# Reshaping a nanobody against a YHS domain protein

The target was a bacterial YHS domain protein: MTTDSHDPLHDNHQEGQLSMTQNHPPELQGHCPVAYFAVGEPMKGDPQFSSTHDGKVYHFANEEAKQEFDTNPDRYIPAYGGQCAFGISIDKEFEACPTNFKIIDGKLHLFLKNDETDALELWNREDEAKCLANADRHWSARR

The starting nanobody (VHH): DVQLQASGGGSVQAGGSLRLSCVASQNISRFSLLGWYRQVPGSQRERVALILDGIINYAGSVEGRFTISRDNAKNSIYLQMNNLKPEDSAVYYCRADGSGEYWGQGTQVTVSS

Residues are numbered sequentially along each chain, without an antibody numbering scheme. The site on the target combined helix residues F86, S89, I90, A119, L122, R125, K130 and N134 with loop residues K92, F94, L112, N114, E116, T117 and E126.

All structures and shifts in binding described here were computed, and none was checked by experiment. Each round changed the parent sequence, meaning the best nanobody up to that point. The first parent could not be placed on the target with confidence.

## Round 1: L52→F + D97→E + E101→K

Combining L52→F in CDR2 with D97→E and E101→K in CDR3 lowered predicted affinity. Neither the parent nor the variant had a reliable pose, so there were no contacts to explain the result. The starting sequence stayed the parent.

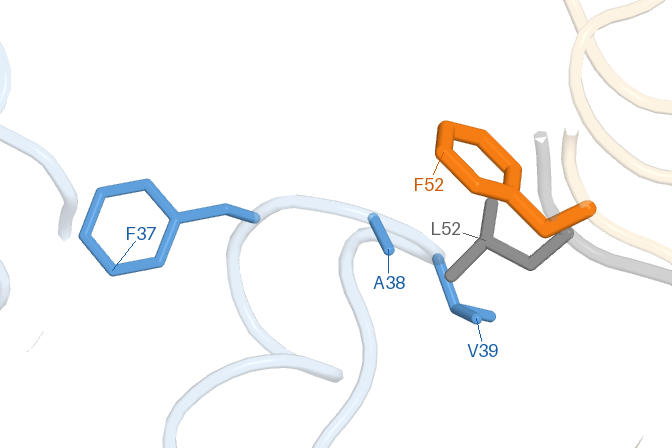
L52→F near target F37, A38 and V39, with the old binder laid onto the new pose; in the close-ups, old side chains are gray, new ones orange and target residues blue. Dashes in these pictures mark polar contacts in a single prediction; the discussion ignores those that don't recur across predictions.

## Round 2: L52→F

On its own, L52→F came out ahead in the prediction. The nanobody now had a defined pose, with F52 against target F86, I90, F94, T117 and L122. A broad aromatic ring probably filled this mostly hydrophobic patch better than leucine could. F52 was kept, and the result pointed to one or both CDR3 changes as the trouble in round 1.

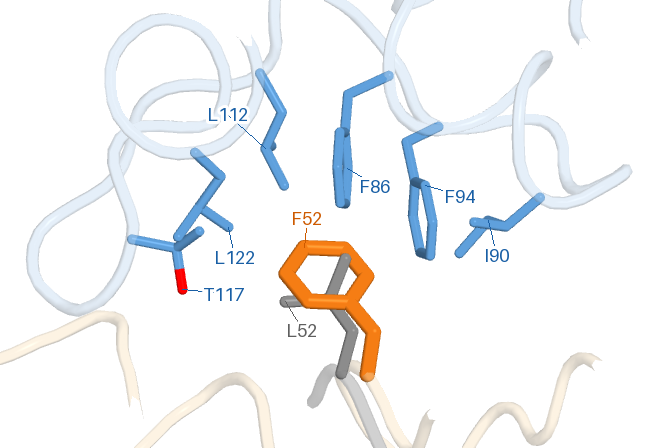
L52→F with target F86, I90, F94, L112, T117 and L122.

## Round 3: D53→Q + S99→D

D53→Q in CDR2 together with S99→D in CDR3 was expected to reduce affinity. Q53 retained the aspartate's contact with target F94 and added a hydrogen bond to T117. D99 grazed target R125, where serine had made no lasting contact. However, binder S32 lost its own hydrogen bond to T117, and binder E101 its salt bridge to R125. Those losses may have outweighed the gain, and the pair was dropped.

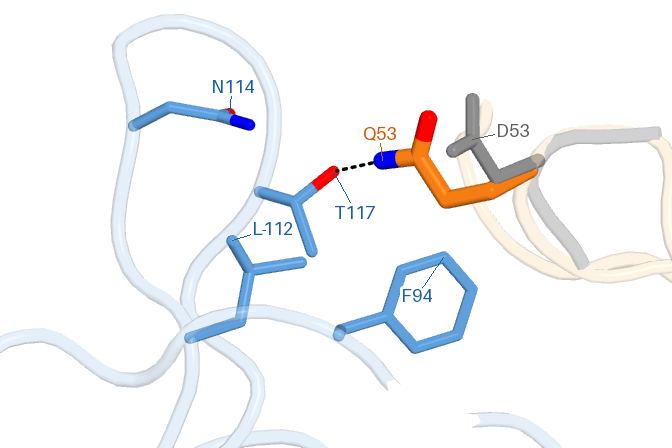
D53→Q with target F94, L112, N114 and T117.

## Round 4: D53→Q + I55→D + N57→T

Predicted affinity was higher with the CDR2 changes D53→Q + I55→D + N57→T. Where D53 had touched only target F94, the longer, neutral Q53 also reached L112 and T117, and binder F52 picked up L112 too. D55 lay against target K92 as isoleucine had, a plausible place for a negative charge, though no salt bridge appeared. T57 preserved the asparagine's packing and backbone hydrogen bond at target I90.

The variant gave up the contacts of binder L33 with F86 and L50 with I90, and the E101 salt bridge. All three changes were carried forward, their separate contributions unknown.

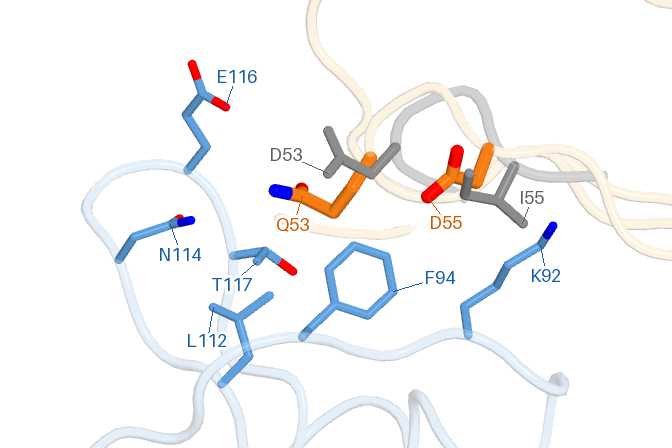
D53→Q and I55→D with target K92, F94, L112, N114, E116 and T117.

## Round 5: S99→D

S99→D alone left predicted affinity about the same. Neither side chain made a persistent contact with the target, so the added charge in CDR3 apparently had nothing to work on. The parent kept its serine.

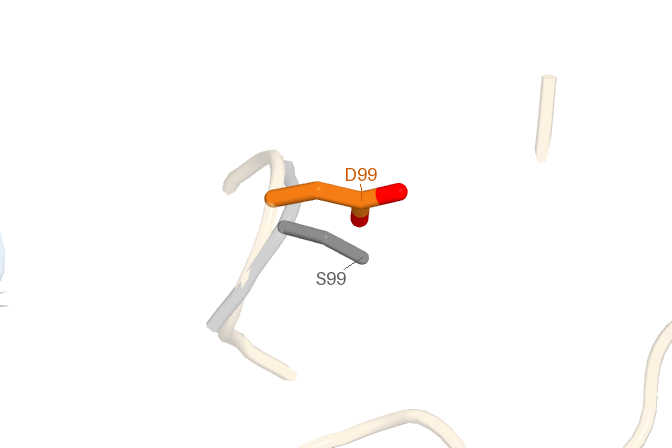
S99→D, with no target residue close enough to draw.

## Round 6: D97→A

The CDR3 change D97→A fell behind in the prediction. The aspartate had rested against target L122 and R125 and formed a salt bridge with the arginine, whereas alanine only brushed L122. New packing of binder L33 on target F86 and binder R47 on I90 did not compensate. The charge pair was the likely loss, and D97 stayed.

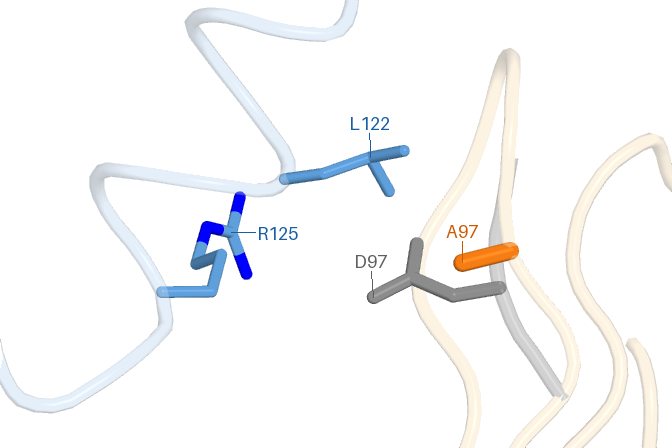
D97→A with target L122 and R125.

## Round 7: G98→V + E101→V

Two valines in CDR3, G98→V + E101→V, gave lower predicted affinity. G98 had been in light contact with target E116, L122 and R125, while V98 grazed only R125. V101 lay against that arginine as the glutamate had.

Binder Q53 gained a hydrogen bond to target N114, and L33 and T57 gained packing. Against that, the hydrogen bonds from binder S32 to T117 and T57 to the I90 backbone disappeared, as did the packing of D97 on R125. A branched residue replacing glycine may have distorted the loop, but the changes were not separated. Neither was kept.

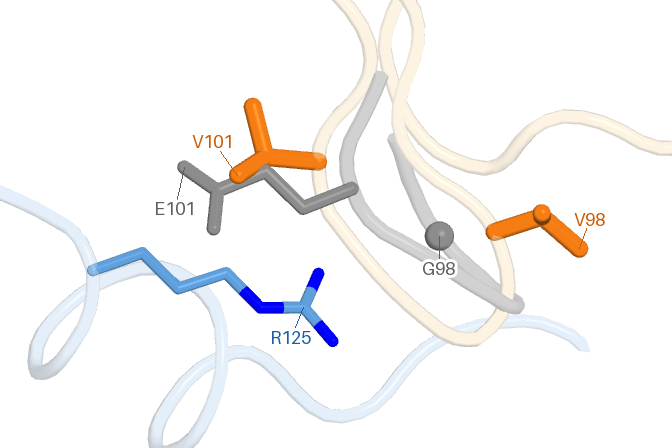
G98→V and E101→V with target R125.

## Round 8: L33→Y + I56→T

With L33→Y in CDR1 and I56→T in CDR2, the prediction was essentially unchanged. Tyrosine kept the leucine's contact with target L122, reached F86 and hydrogen-bonded to E126. Position 56 remained at the fringe of target K92. Meanwhile, binder R47 lost its hydrogen bonds to target S89, and T57 its bond to the I90 backbone. Gains and losses seemed to cancel, and the parent stood.

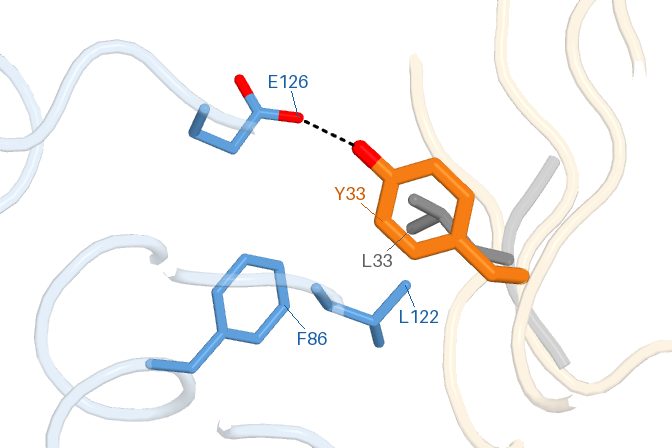
L33→Y with target F86, L122 and E126.

## Round 9: I56→E + R95→F + G98→I

I56→E in CDR2, joined by R95→F and G98→I in CDR3, came out far behind in the prediction. The variant had no dependable pose. In the parent, I56 and G98 had made only glancing contacts, but R95 had formed a salt bridge with target E126, which phenylalanine could not replace. That made R95→F a natural suspect, although bulk at position 98 could also have mattered. The set was discarded.

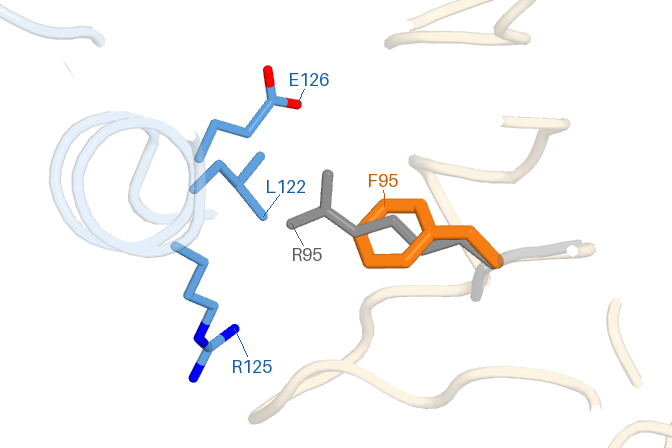
R95→F with target L122, R125 and E126, the variant laid onto the earlier design's pose.

## Round 10: F52→L + Q53→A

Predicted affinity dropped sharply with F52→L + Q53→A. Leucine held on to target F86 and F94 but lost the ring's contacts with I90, L112, T117 and L122. Alanine kept none of the glutamine's packing on F94, L112 and T117. Shrinking both CDR2 residues presumably left the hydrophobic patch poorly covered, despite a new contact between binder R47 and I90. The parent was retained.

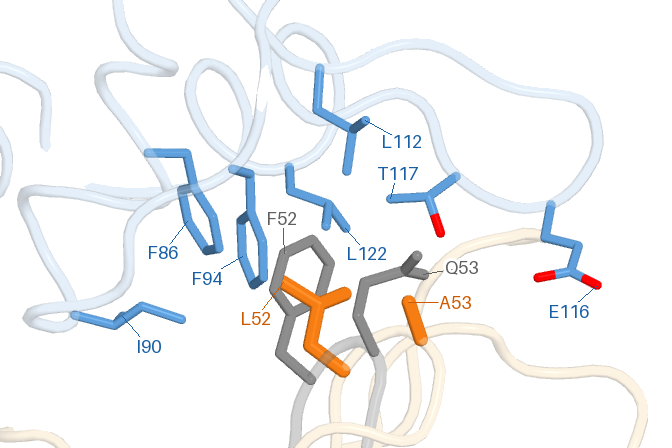
F52→L and Q53→A with target F86, I90, F94, L112, E116, T117 and L122.

## Round 11: F52→M

F52→M was expected to reduce affinity. Methionine reached target F86, I90, F94 and L122 but missed L112 and T117, and the return of the binder's L33 packing and E101 salt bridge did not make up for it. As with leucine, being hydrophobic seemed insufficient without the ring's breadth and rigidity. F52 remained.

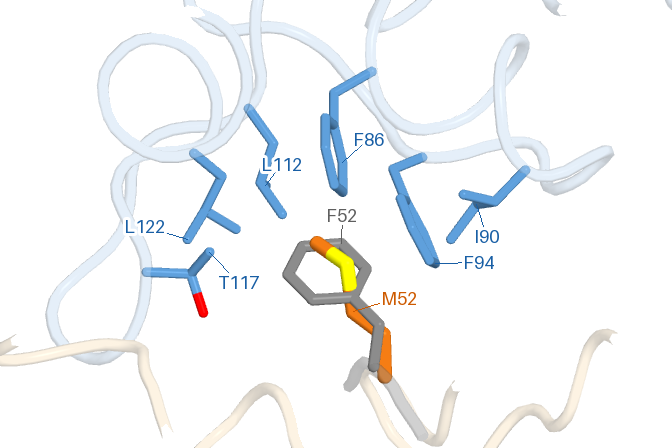
F52→M with target F86, I90, F94, L112, T117 and L122.

## Round 12: S32→R + R95→Y

Pairing S32→R in CDR1 with R95→Y in CDR3 made predicted affinity much lower. The pose again became uncertain. The small S32 had sat against target T117 and hydrogen-bonded to it, so arginine may have been too large there. Tyrosine, like phenylalanine earlier, removed the charge that paired with target E126. Neither change was isolated, and neither was adopted.

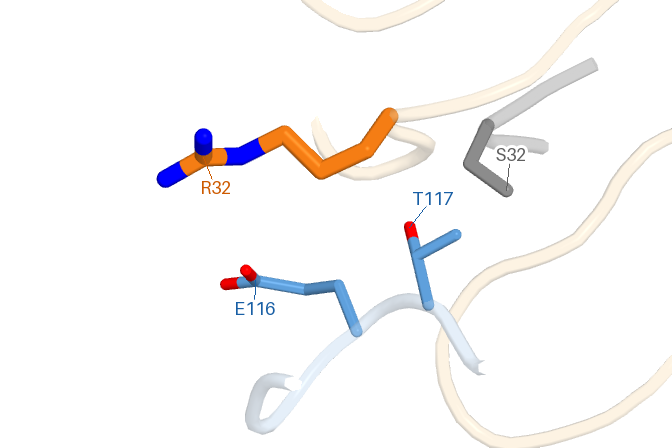
S32→R with target E116 and T117.

## Round 13: I56→E

Tried alone, I56→E came out ahead in the prediction. The contacts did not explain why: glutamate only skimmed target K92, as isoleucine had, while binder L33 gained F86 and S32 lost its hydrogen bond to T117. Longer-range attraction to the lysine was one possibility. E56 entered the parent sequence, which shifted suspicion for round 9 onto the CDR3 changes.

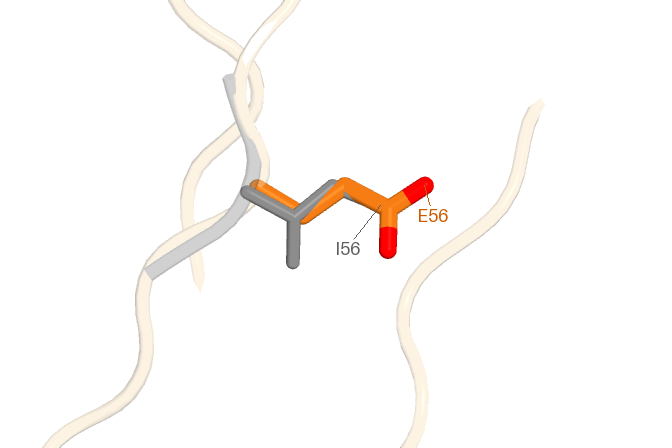
I56→E, with no target residue near enough to show.

## Round 14: S99→D

On this new parent, S99→D made no appreciable difference to predicted affinity. Unlike serine, the aspartate brushed target R125, and the backbone of binder G98 gained a hydrogen bond to that arginine. No salt bridge formed at position 99, and the change was left out.

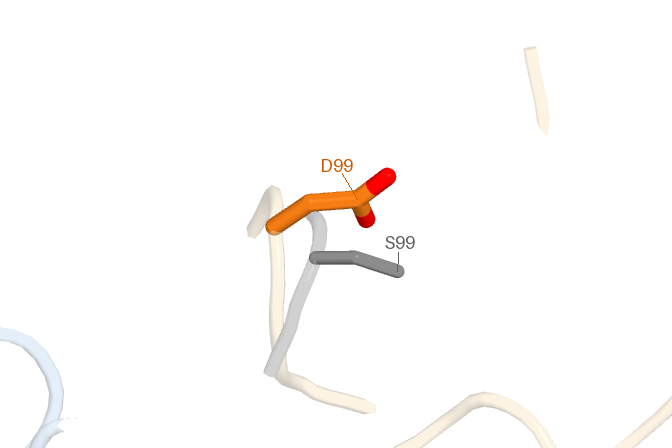
S99→D, with no target residue within drawing distance.

## Round 15: G98→A + E101→T

G98→A + E101→T was expected to enhance affinity. Where glycine had only skirted target E121, L122 and R125, the backbones of A98 and neighboring S99 now hydrogen-bonded to R125. T101 touched the arginine more lightly than glutamate had, and binder R30 in CDR1 gained a salt bridge with target E116. Binder F52 lost its packing on L112, and D97 its packing on R125.

Alanine may have steadied the loop without the bulk of valine or isoleucine, though its effect could not be separated from that of T101. Both were carried forward.

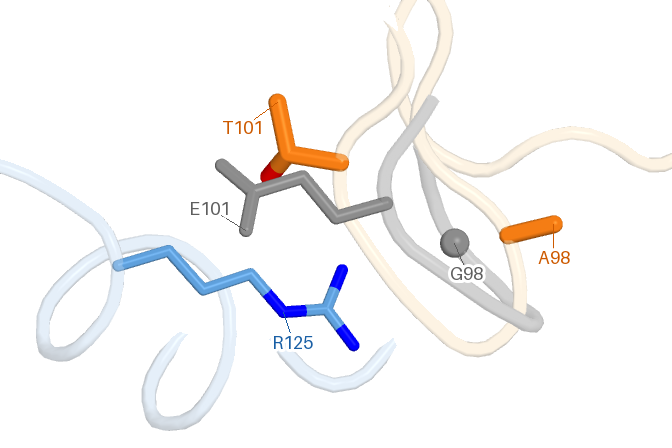
G98→A and E101→T with target R125.

## Round 16: Q53→T

Q53→T put the variant far behind in the prediction. In this parent, glutamine lay against target F94 and L112 and hydrogen-bonded to N114 and T117. Threonine managed only packing on T117. The binder's R30 salt bridge and the contact of D55 with target K92 also went, while F52 regained L112 and T57 its bond to the I90 backbone. Threonine was probably too short to span this stretch of loop, so Q53 stayed.

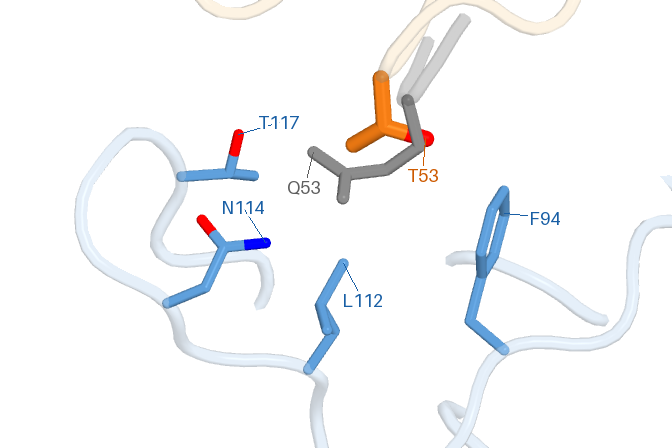
Q53→T with target F94, L112, N114 and T117.

## The resulting nanobody

The best design was the one from round 15: DVQLQASGGGSVQAGGSLRLSCVASQNISRFSLLGWYRQVPGSQRERVALIFQGDETYAGSVEGRFTISRDNAKNSIYLQMNNLKPEDSAVYYCRADASGTYWGQGTQVTVSS

It carried L52→F + D53→Q + I55→D + I56→E + N57→T + G98→A + E101→T. Its modelled interface was confident, and its predicted affinity was far higher than at the start.

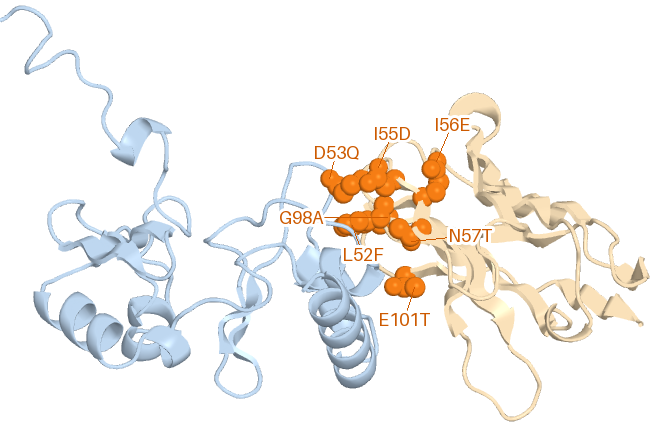
The whole final complex, with the target pale blue, the binder pale orange and side chains that differ from the start as orange spheres.

## What this target wants from a binder

Above all, the predictions favored phenylalanine at binder position 52, covering the patch around target F86, I90, F94 and L122. Beside it, they favored a long, neutral, polar residue at 53, with glutamine both packing on F94 and L112 and bonding to N114 and T117. Acidic residues at 55 and 56 suited the edge near target K92, though only E56 was tested alone.

In CDR3, they favored aspartate at 97 opposite target R125 and, on less direct evidence, arginine at 95 opposite E126. A small residue at 98, paired with T101, accompanied backbone hydrogen bonds to R125. Binder R30, S32, L33 and T57 completed the interface, along with framework hydrogen bonds from Y37, Q44 and R47 to target E126, K130 and S89, respectively.

The predictions argued against leucine or methionine at 52, short side chains at 53 and removing the charge at 97. Aromatics at 95, branched residues at 98 and arginine at 32 also warrant caution, although each appeared only in combinations. Aspartate at 99 brought no predicted benefit.